A binder for this site on a MarR family DNA-binding transcriptional regulator from Butyrivibrio had to reconcile two kinds of chemistry. The largely helical surface mixes nonpolar side chains, which are favorably buried, with polar and charged groups, which need new partners when they lose their water. The variants ranked here were based on a 65-residue minibinder with two helices. All structures and effects were computational predictions, and none was confirmed by experiment.

Target sequence: MYDKKLEEPKLNKRKDKETEEGNSKGKRCRPRNPDNEPIGHKFKMITEKIHKHQDEALRKDDLTFSQMGVLLTILFHGEEPITTGEICEILHITHPSAVGLINRLEEKKMVERSPNPNDSRSSFIKLTKKAWDFLQKNRKYNEQMDQDLIKDFSEEEVKQLRNFLDRIYSNVEQF

Starting binder: SNKPPDDYEGLTEEEKREKFKRFLEEVDRYLLPYFLIFAALSSPEPLAFFQNLEAFAKEKIKEMD

Predicted complex (target, then binder):
């Protein structure tokens, strides 16, 4: 069965987006005093912005998150073609859902099917060159975005940031 | 076969495997976590989907050691 929530995430970001683009004339809230702002709010704002950029990148290539998930599953499976059944088992989705995702990817020239001589109900699936190029492009885009998160930070600032994030993670583990 | 095209011309089989492994590591490091962020903001079903994928990715990379 298709999972529509994976194809188009429905985050209620309209209220948060009122100030997202930095349009100062439309701001309803002053920037918070840094000393008063909850740390969790920082994580929320950063995460939502990163997600928006990722969603915009996928929309340019007319792909959903579920379709991307299937592409990544095929990639990590390795050199041997994967079967429809294996995709179902790995992702814990129904056979009709996997077939639907694979059909959409085949329509977009991202995957190719071939007959499975050992099981007429199952196909072998592999990535096309178009899909390989797409995955390389998206990996490079995300790698650059990760570097841009700390643009203009000194080496010492990055080291301290990693330490603080690790300490926060450790505190959360104790929840 | 599910091999990366053209970029591997002229490499030995060992060099091809190592280049492919590095690509998988980069996808696991830089691409997959950002889909997990999306899933966490959506609902339990997308999160489970990408967590299963992440577990599979880690397993496959480890098998290449």
């Amino acid at each position: 069965m298709y999972d529509k929530k994976l194809e188009e995430p429905k985050l209620n970001k309209r209220k948060d987006k009122e100030t997202e683009e930095g349009n100062s004339k439309g701001k309803r809230c002053r920037p918070r005093n840094p000393d008063n702002e909850p740390i969790g709010h920082k994580f929320k704002m950063i995460t939502e912005k990163i997600h928006k950029h990722q969603d915009e990148a996928l929309r340019k290539d007319d792909l959903t998150f579920s379709q991307m998930g299937v592409l990544l599953t095929i990639l990590f499976h390795g050199e041997e073609p994967i079967t429809t059944g294996e995709i179902c088992e790995i992702l814990h989705i129904t056979h009709p859902s996997a077939v639907g995702l694979i059909n959409r990817l085949e329509e977009k020239k991202m995957v190719e099917r071939s007959p499975n001589p050992n099981d007429s109900r199952s196909s072998f699936i592999k990535l096309t060159k178009k899909a390989w190029d797409f995955l390389q492009k998206n990996r490079k885009y995300n790698e650059q975005m990760d570097q841009d998160l700390i643009k203009d930070f000194s080496e010492e600032e990055v080291k301290q940031l990693r330490n603080f994030l690790d300490r926060i993670y450790s505190n959360v583990e104790q929840f | 076969s599910n091999k990366p095209p053209d970029d591997y011309e002229g490499l030995t089989e060992e060099e091809k495997r190592e280049k492919f492994k590095r690509f998988l590591e980069e996808v696991d490091r830089y691409l997959l976590p950002y889909f997990l962020i999306f899933a966490a903001l959506s609902s339990p079903e997308p999160l489970a989907f990408f967590q299963n994928l992440e577990a599979f990715a880690k397993e496959k990379i480890k098998e290449m050691d």

Each candidate was made from, and compared with, the best design up to that point, called the template. Mutations always refer to the binder.

## Candidate 1: S1Y, V27Y, I61K

The predicted effect of S1Y, V27Y and I61K on binding was severely detrimental. In the template, V27 of helix 1 lay against target L75, F76 and R139, I61 of helix 2 met the same F76, and S1 was peripheral. No reliable pose emerged, so crowding by the tyrosine at 27 remained a conjecture.

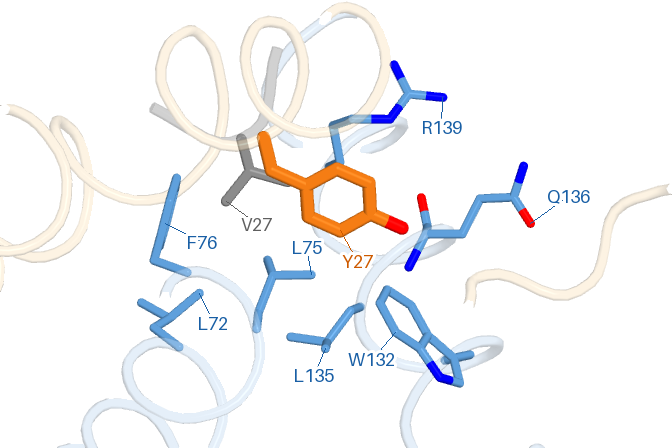
V27Y near target L75, F76 and R139, with the old side chain gray, the new one orange and target residues blue. Each close-up shows one of several predicted models, with close polar atoms joined by dashes; the discussion ignores those that don't recur across predictions.

## Candidate 2: D28L, F38V

D28L with F38V probably improved modelled binding. On helix 1, leucine replaced a carboxylate beside target F76, plausibly a better match for an aromatic ring. Valine retained the phenylalanine's contacts with target H51 and F65 and added Q54. Neither mutation was isolated, and both entered the template.

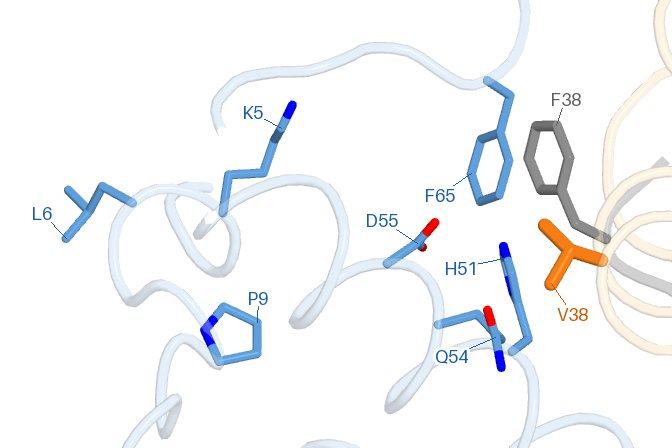
F38V beside target H51, Q54 and F65.

## Candidate 3: P5T, Y34N, A57M

Calculations indicated that P5T, Y34N and A57M disfavored complex formation. Y34 on helix 1 had touched target I50, Q54 and M145 and hydrogen-bonded to D146; the shorter asparagine kept Q54 and bonded to N142 instead. Binder position 5 lost target W132, while position 57 still met F76. Removal of the tyrosine was a plausible but unisolated cause.

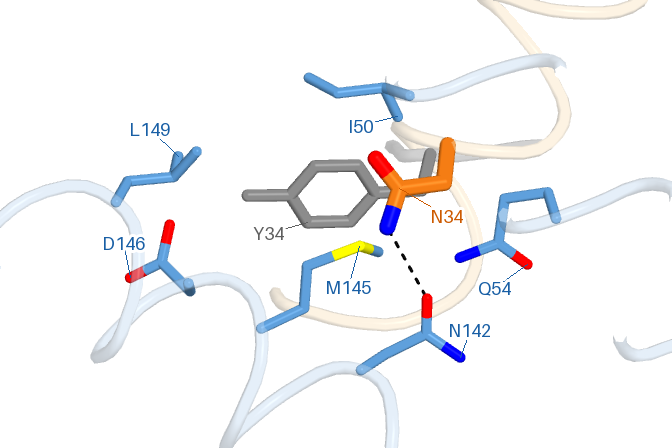
Y34N among target I50, Q54, N142 and D146.

## Candidate 4: V38R, F56A

For V38R with F56A, the predictions suggested no real difference in affinity. Arginine formed a salt bridge with target D55, whereas alanine on helix 2 gave up target F76 and H77 and only grazed I90. A gain may have offset a loss, or both may have mattered little. The template was retained.

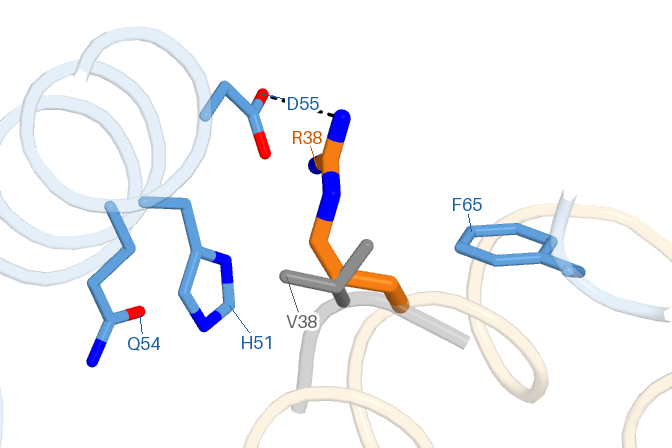
V38R near target H51, D55 and F65.

## Candidate 5: E26L, F49W, L53Q

E26L, F49W and L53Q appeared to impair predicted binding. Leucine at 26 removed a salt bridge to target R139, and tryptophan at 49 kept target S66 and L91 but lost G69 and I93. Glutamine at 53 hydrogen-bonded to target T73 and the G69 backbone, perhaps without repaying the cost of burying an amide where leucine had been.

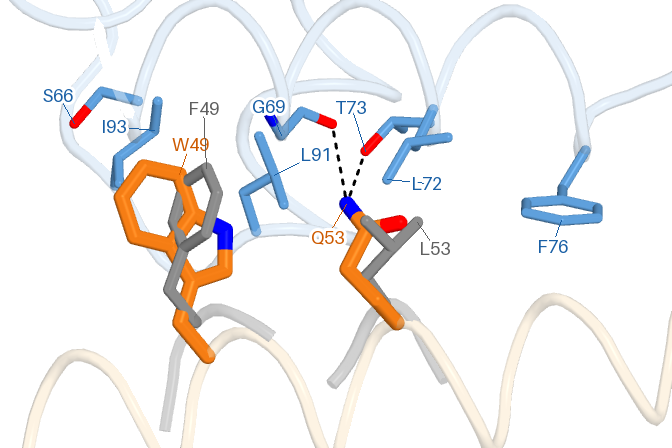
L53Q and F49W with target S66, G69, T73 and L91.

## Candidate 6: P4V

The computed effect of P4V was neutral. Proline in the binder's N-terminal loop had rested on target W132, whereas valine only brushed W132 and E79. That proline contact therefore seemed dispensable, although the mutation was not carried forward.

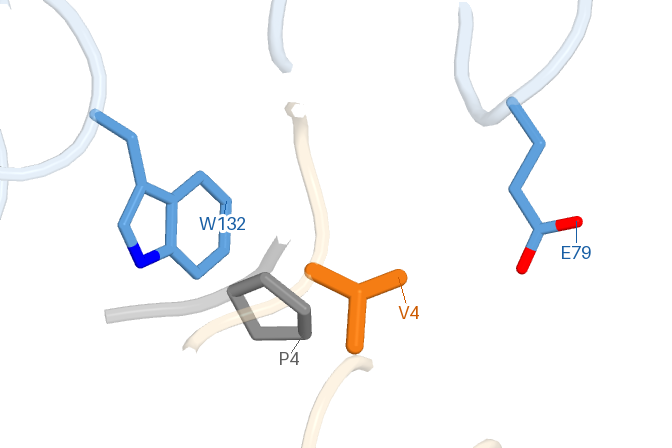
P4V near target E79 and W132.

## Candidate 7: Y30N, Y34S, A57W

Y30N, Y34S and A57W probably impaired modelled binding, and by a large margin. The two tyrosines had covered a target patch including I50, E143, M145 and D146, while A57 sat against target F76. Lost aromatic surface or added bulk at 57 could have been responsible, but no dependable pose was available to distinguish them.

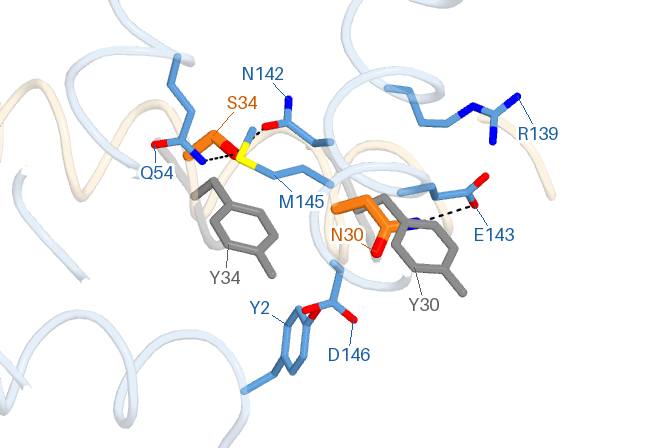
Y34S and Y30N near target Q54, E143, M145 and D146.

## Candidate 8: L24G, V27E, N52Y

According to the calculations, L24G, V27E and N52Y disfavored association. Glycine, a poor helix former, largely vacated target L75 and F76. Binder E27 formed a salt bridge with target R139, but binder E26 lost its own. Tyrosine at 52 lay against target L91 and H92 without the asparagine's hydrogen bond to H92. Any of these changes could have contributed.

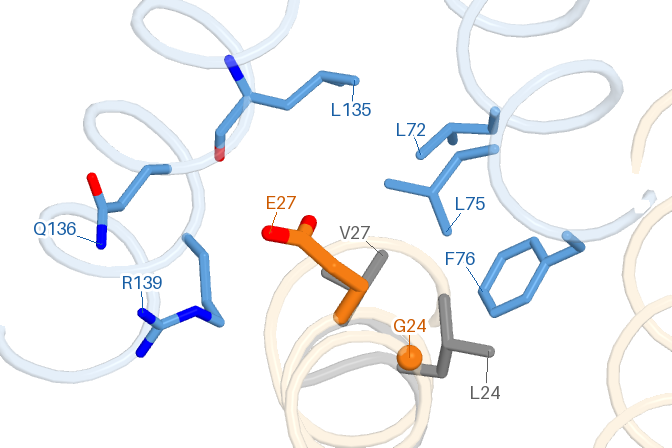
V27E and L24G beside target L75, F76 and R139.

## Candidate 9: K3Y, L31M, F50Y

For K3Y, L31M and F50Y, the predictions pointed to a probable gain in affinity. Tyrosine at 3 hydrogen-bonded to target E79, where lysine had scarcely engaged the target. Flexible methionine at 31 preserved contacts with target M68, N138 and N142 and added R139. Tyrosine at 50, however, only skimmed the surface, where phenylalanine had met target F65 and G69. Credit could not be apportioned, and all three joined the template.

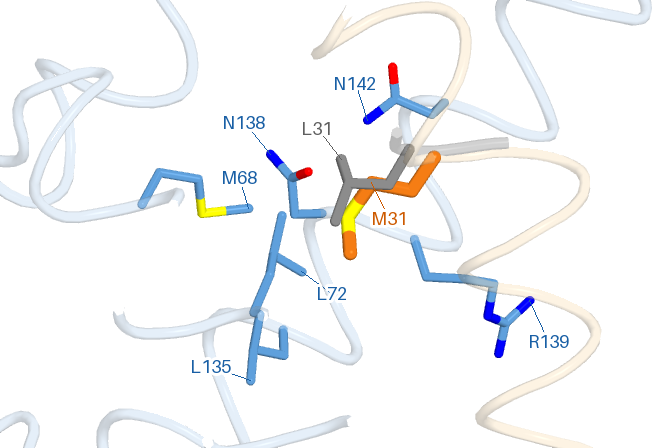
L31M among target M68, N138, R139 and N142.

## Candidate 10: Y3F, Y34R, S43N

Y3F, Y34R and S43N appeared to weaken predicted binding. Phenylalanine lacked the hydroxyl that had bonded to target E79. Arginine at 34 lay along target Q54, N142 and M145, losing I50, L149 and the hydrogen bond to D146, with no salt bridge in exchange. Binder loop position 43 had little contact to lose, leaving the tyrosine replacements as likelier causes.

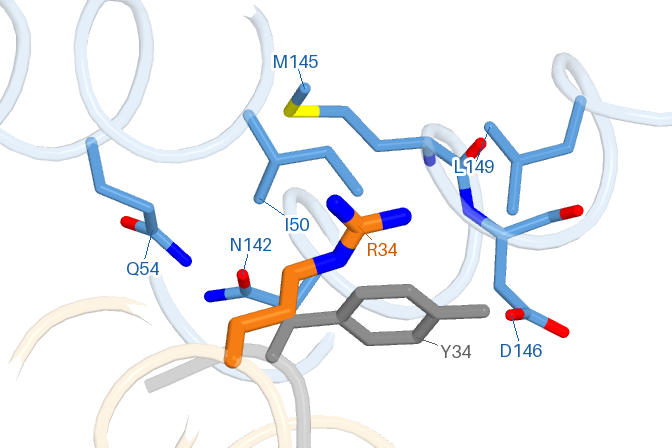
Y34R among target Q54, N142, M145 and D146.

## Candidate 11: N2R, P4F, M31F

The modelled effect of N2R, P4F and M31F was detrimental. The binder's N-terminal loop lost its hydrogen bonds to target G78 and E79, and position 4 left target W132. Phenylalanine at 31 exchanged target N142 for L72. Either the rearranged loop or a rigid ring in place of methionine might have explained the result.

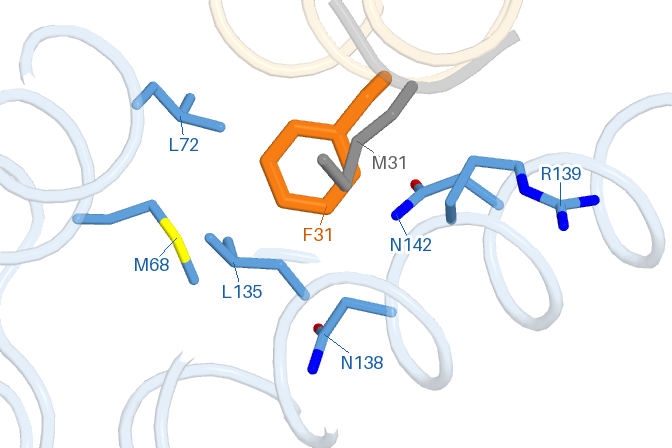
M31F near target M68, L72, N138 and N142.

## Candidate 12: L32F, Y34D

L32F with Y34D probably impaired computed binding. Position 32 touched target L72 and F76 with either side chain. Aspartate at 34 hydrogen-bonded to target Q54 but abandoned I50, M145, D146 and L149. A short, negative side chain seemed poorly suited to a partly nonpolar patch that already held a carboxylate.

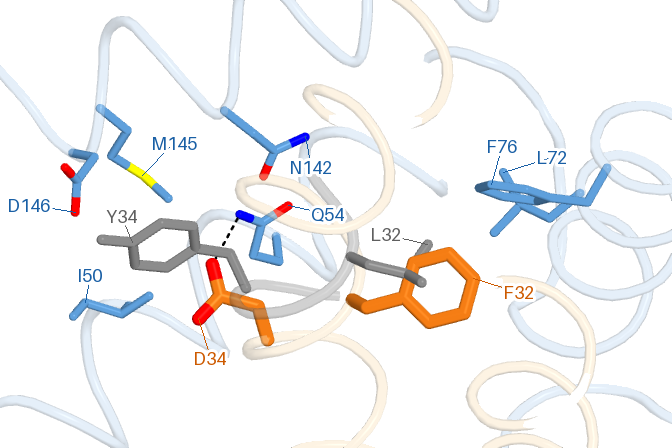
Y34D and L32F with target Q54, L72, F76 and D146.

## Candidate 13: P46L

Calculations indicated that P46L strongly favored complex formation, and it entered the template. Proline had made no persistent target contact, and leucine only grazed target F65 and S66, so direct contacts did not explain the size of the gain. Because proline lacks a backbone amide hydrogen, its replacement may have steadied or repositioned helix 2. On that helix, N52 gained target L91 and K60 bonded to the backbone of target H77, although some contacts elsewhere disappeared.

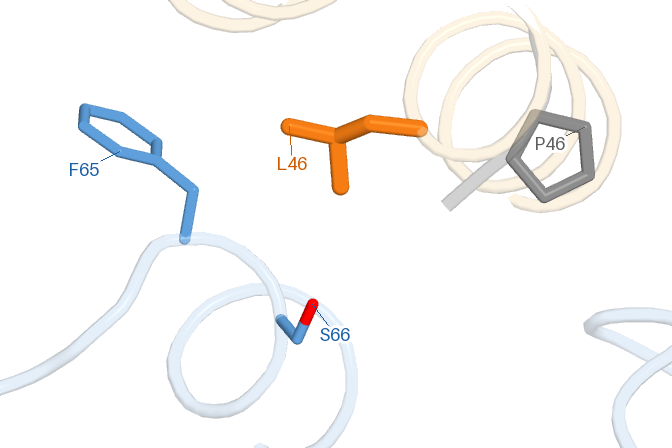
P46L beside target F65 and S66.

## Candidate 14: F49N

The likeliest reading of F49N was no real difference in predicted affinity. The ring's contacts with target S66, G69, L91 and I93 gave way to a hydrogen bond to the L91 backbone, and binder L46 settled against target F65. These replacements may have compensated for the lost ring. The template kept F49.

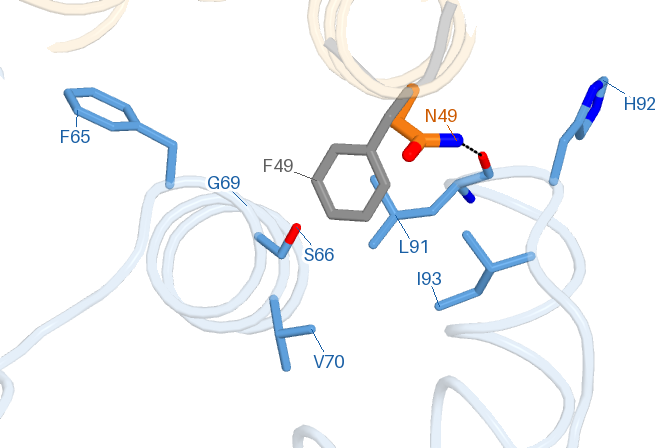
F49N near target S66, G69, L91 and I93.

## Candidate 15: N2H, F35T

N2H with F35T appeared to have no effect on modelled binding, and neither was kept. Histidine maintained a hydrogen bond to the backbone of target E79 but not G78. Threonine on helix 1 retained target M68 while losing F65 and L72. Binder M31 shifted from M68 to L72, possibly filling some of the vacated space.

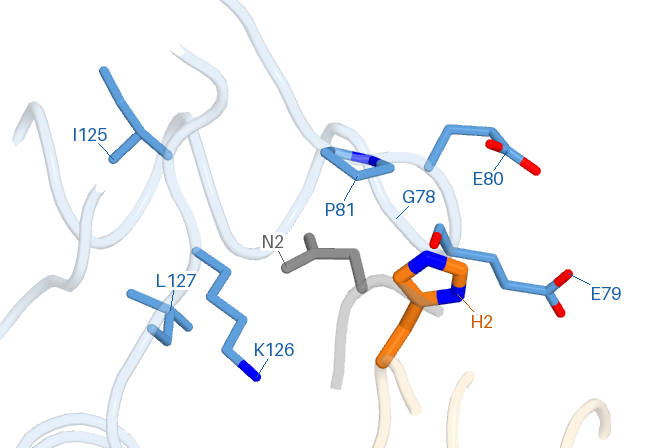
N2H beside target G78, E79 and K126.

## Candidate 16: N2R

The predicted effect of N2R alone was neutral, leaving the template unchanged. Arginine surrendered the hydrogen bonds to target G78 and E79 and made only glancing contact. Those bonds thus seemed to contribute little, and the loss in candidate 11 more plausibly involved P4F or M31F, although the templates differed.

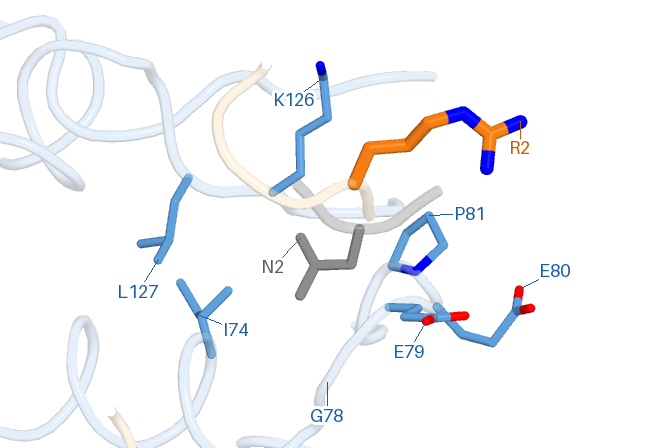
N2R near target G78, E79 and P81.

## Candidate 17: V38I

V38I probably made no difference to computed binding and was not retained. Isoleucine met the same target residues as valine, namely H51, Q54 and F65. Both side chains are nonpolar and branched near the backbone, and the extra carbon apparently buried little useful surface.

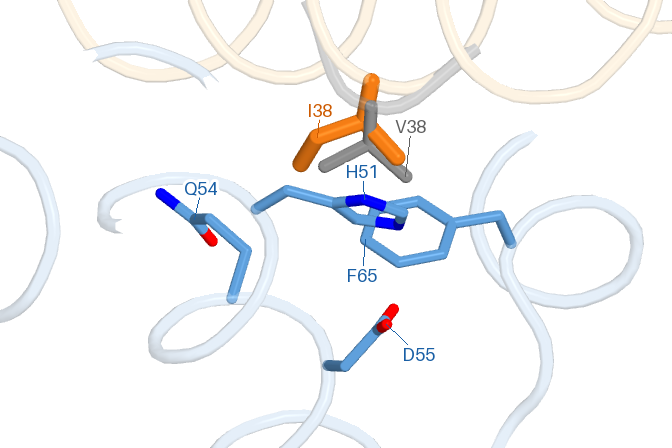
V38I beside target H51, Q54 and F65.

## Candidate 18: V38Y, F49T

By calculation, V38Y with F49T was neutral toward complex formation. Tyrosine lost target Q54 but hydrogen-bonded to D55, while threonine retained only target L91. As in candidate 4, a polar link to D55 came with the loss of a ring on helix 2 and yielded no net benefit. Neither mutation was adopted.

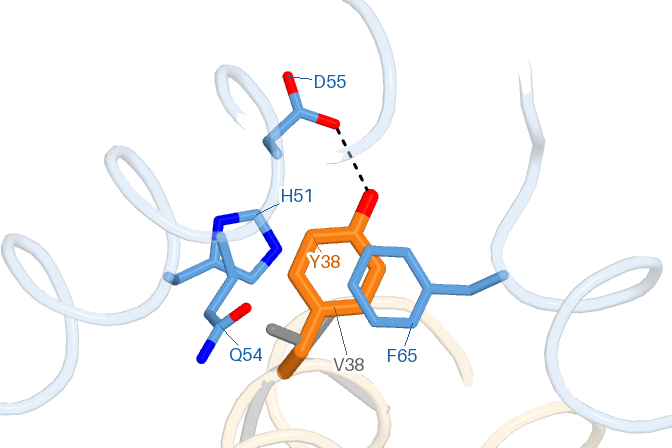
V38Y near target H51, D55 and F65.

## Candidate 19: S1D, F23M

The predictions for S1D with F23M implied no real change in affinity, and the template stood. Position 1 remained at the fringe of the interface. Methionine on helix 1 kept target L75, W132 and Q136 while losing L135 and R139, suggesting that a flexible nonpolar chain could substitute for the ring.

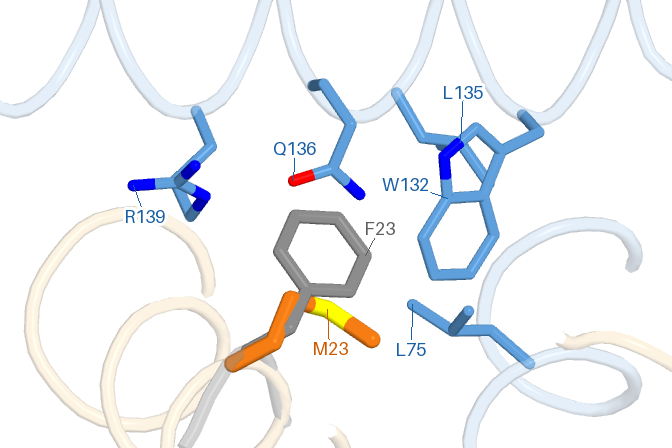
F23M among target L75, W132, L135 and Q136.

## The best design and its interface

The best design was candidate 13, which carried K3Y, D28L, L31M, F38V, P46L and F50Y and was predicted to bind far better than the starting binder.

Final sequence: SNYPPDDYEGLTEEEKREKFKRFLEEVLRYMLPYFLIVAALSSPELLAFYQNLEAFAKEKIKEMD

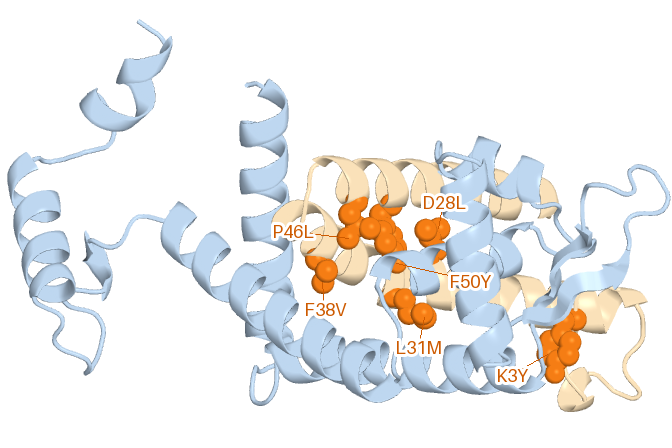
The final complex, with the target pale blue, the binder pale orange and side chains that differ from the start as orange spheres.

In this confidently modelled interface, binder F20, F23, L24 and V27 covered the nonpolar patch around target L75, F76 and W132. Binder M31 and F35 met target M68, and Y34 spanned target I50, M145 and L149 while hydrogen-bonding to D146. From helix 2, Y50 now bonded to the backbone of target F65 and G69, L53 lay against target L72 and T73, and F56, A57, K60 and I61 gathered around target F76.

The predictions favored tyrosine at binder position 34, nonpolar side chains at 24, 27 and 53, and leucine over proline at 46. Only the last preference was isolated by a single mutation. L28 with V38, and Y3 with M31 and Y50, were favored as groups. Positions 2, 23, 35, 38, 49 and 56 each tolerated at least one substitution, so an observed contact did not make a residue essential.

The predictions disfavored every combination that replaced Y34, as well as those placing tyrosine or glutamate at 27, glycine at 24, phenylalanine at 31 or glutamine at 53. Overall, they favored preserving close nonpolar contact along both helices over trading it for new hydrogen bonds or salt bridges.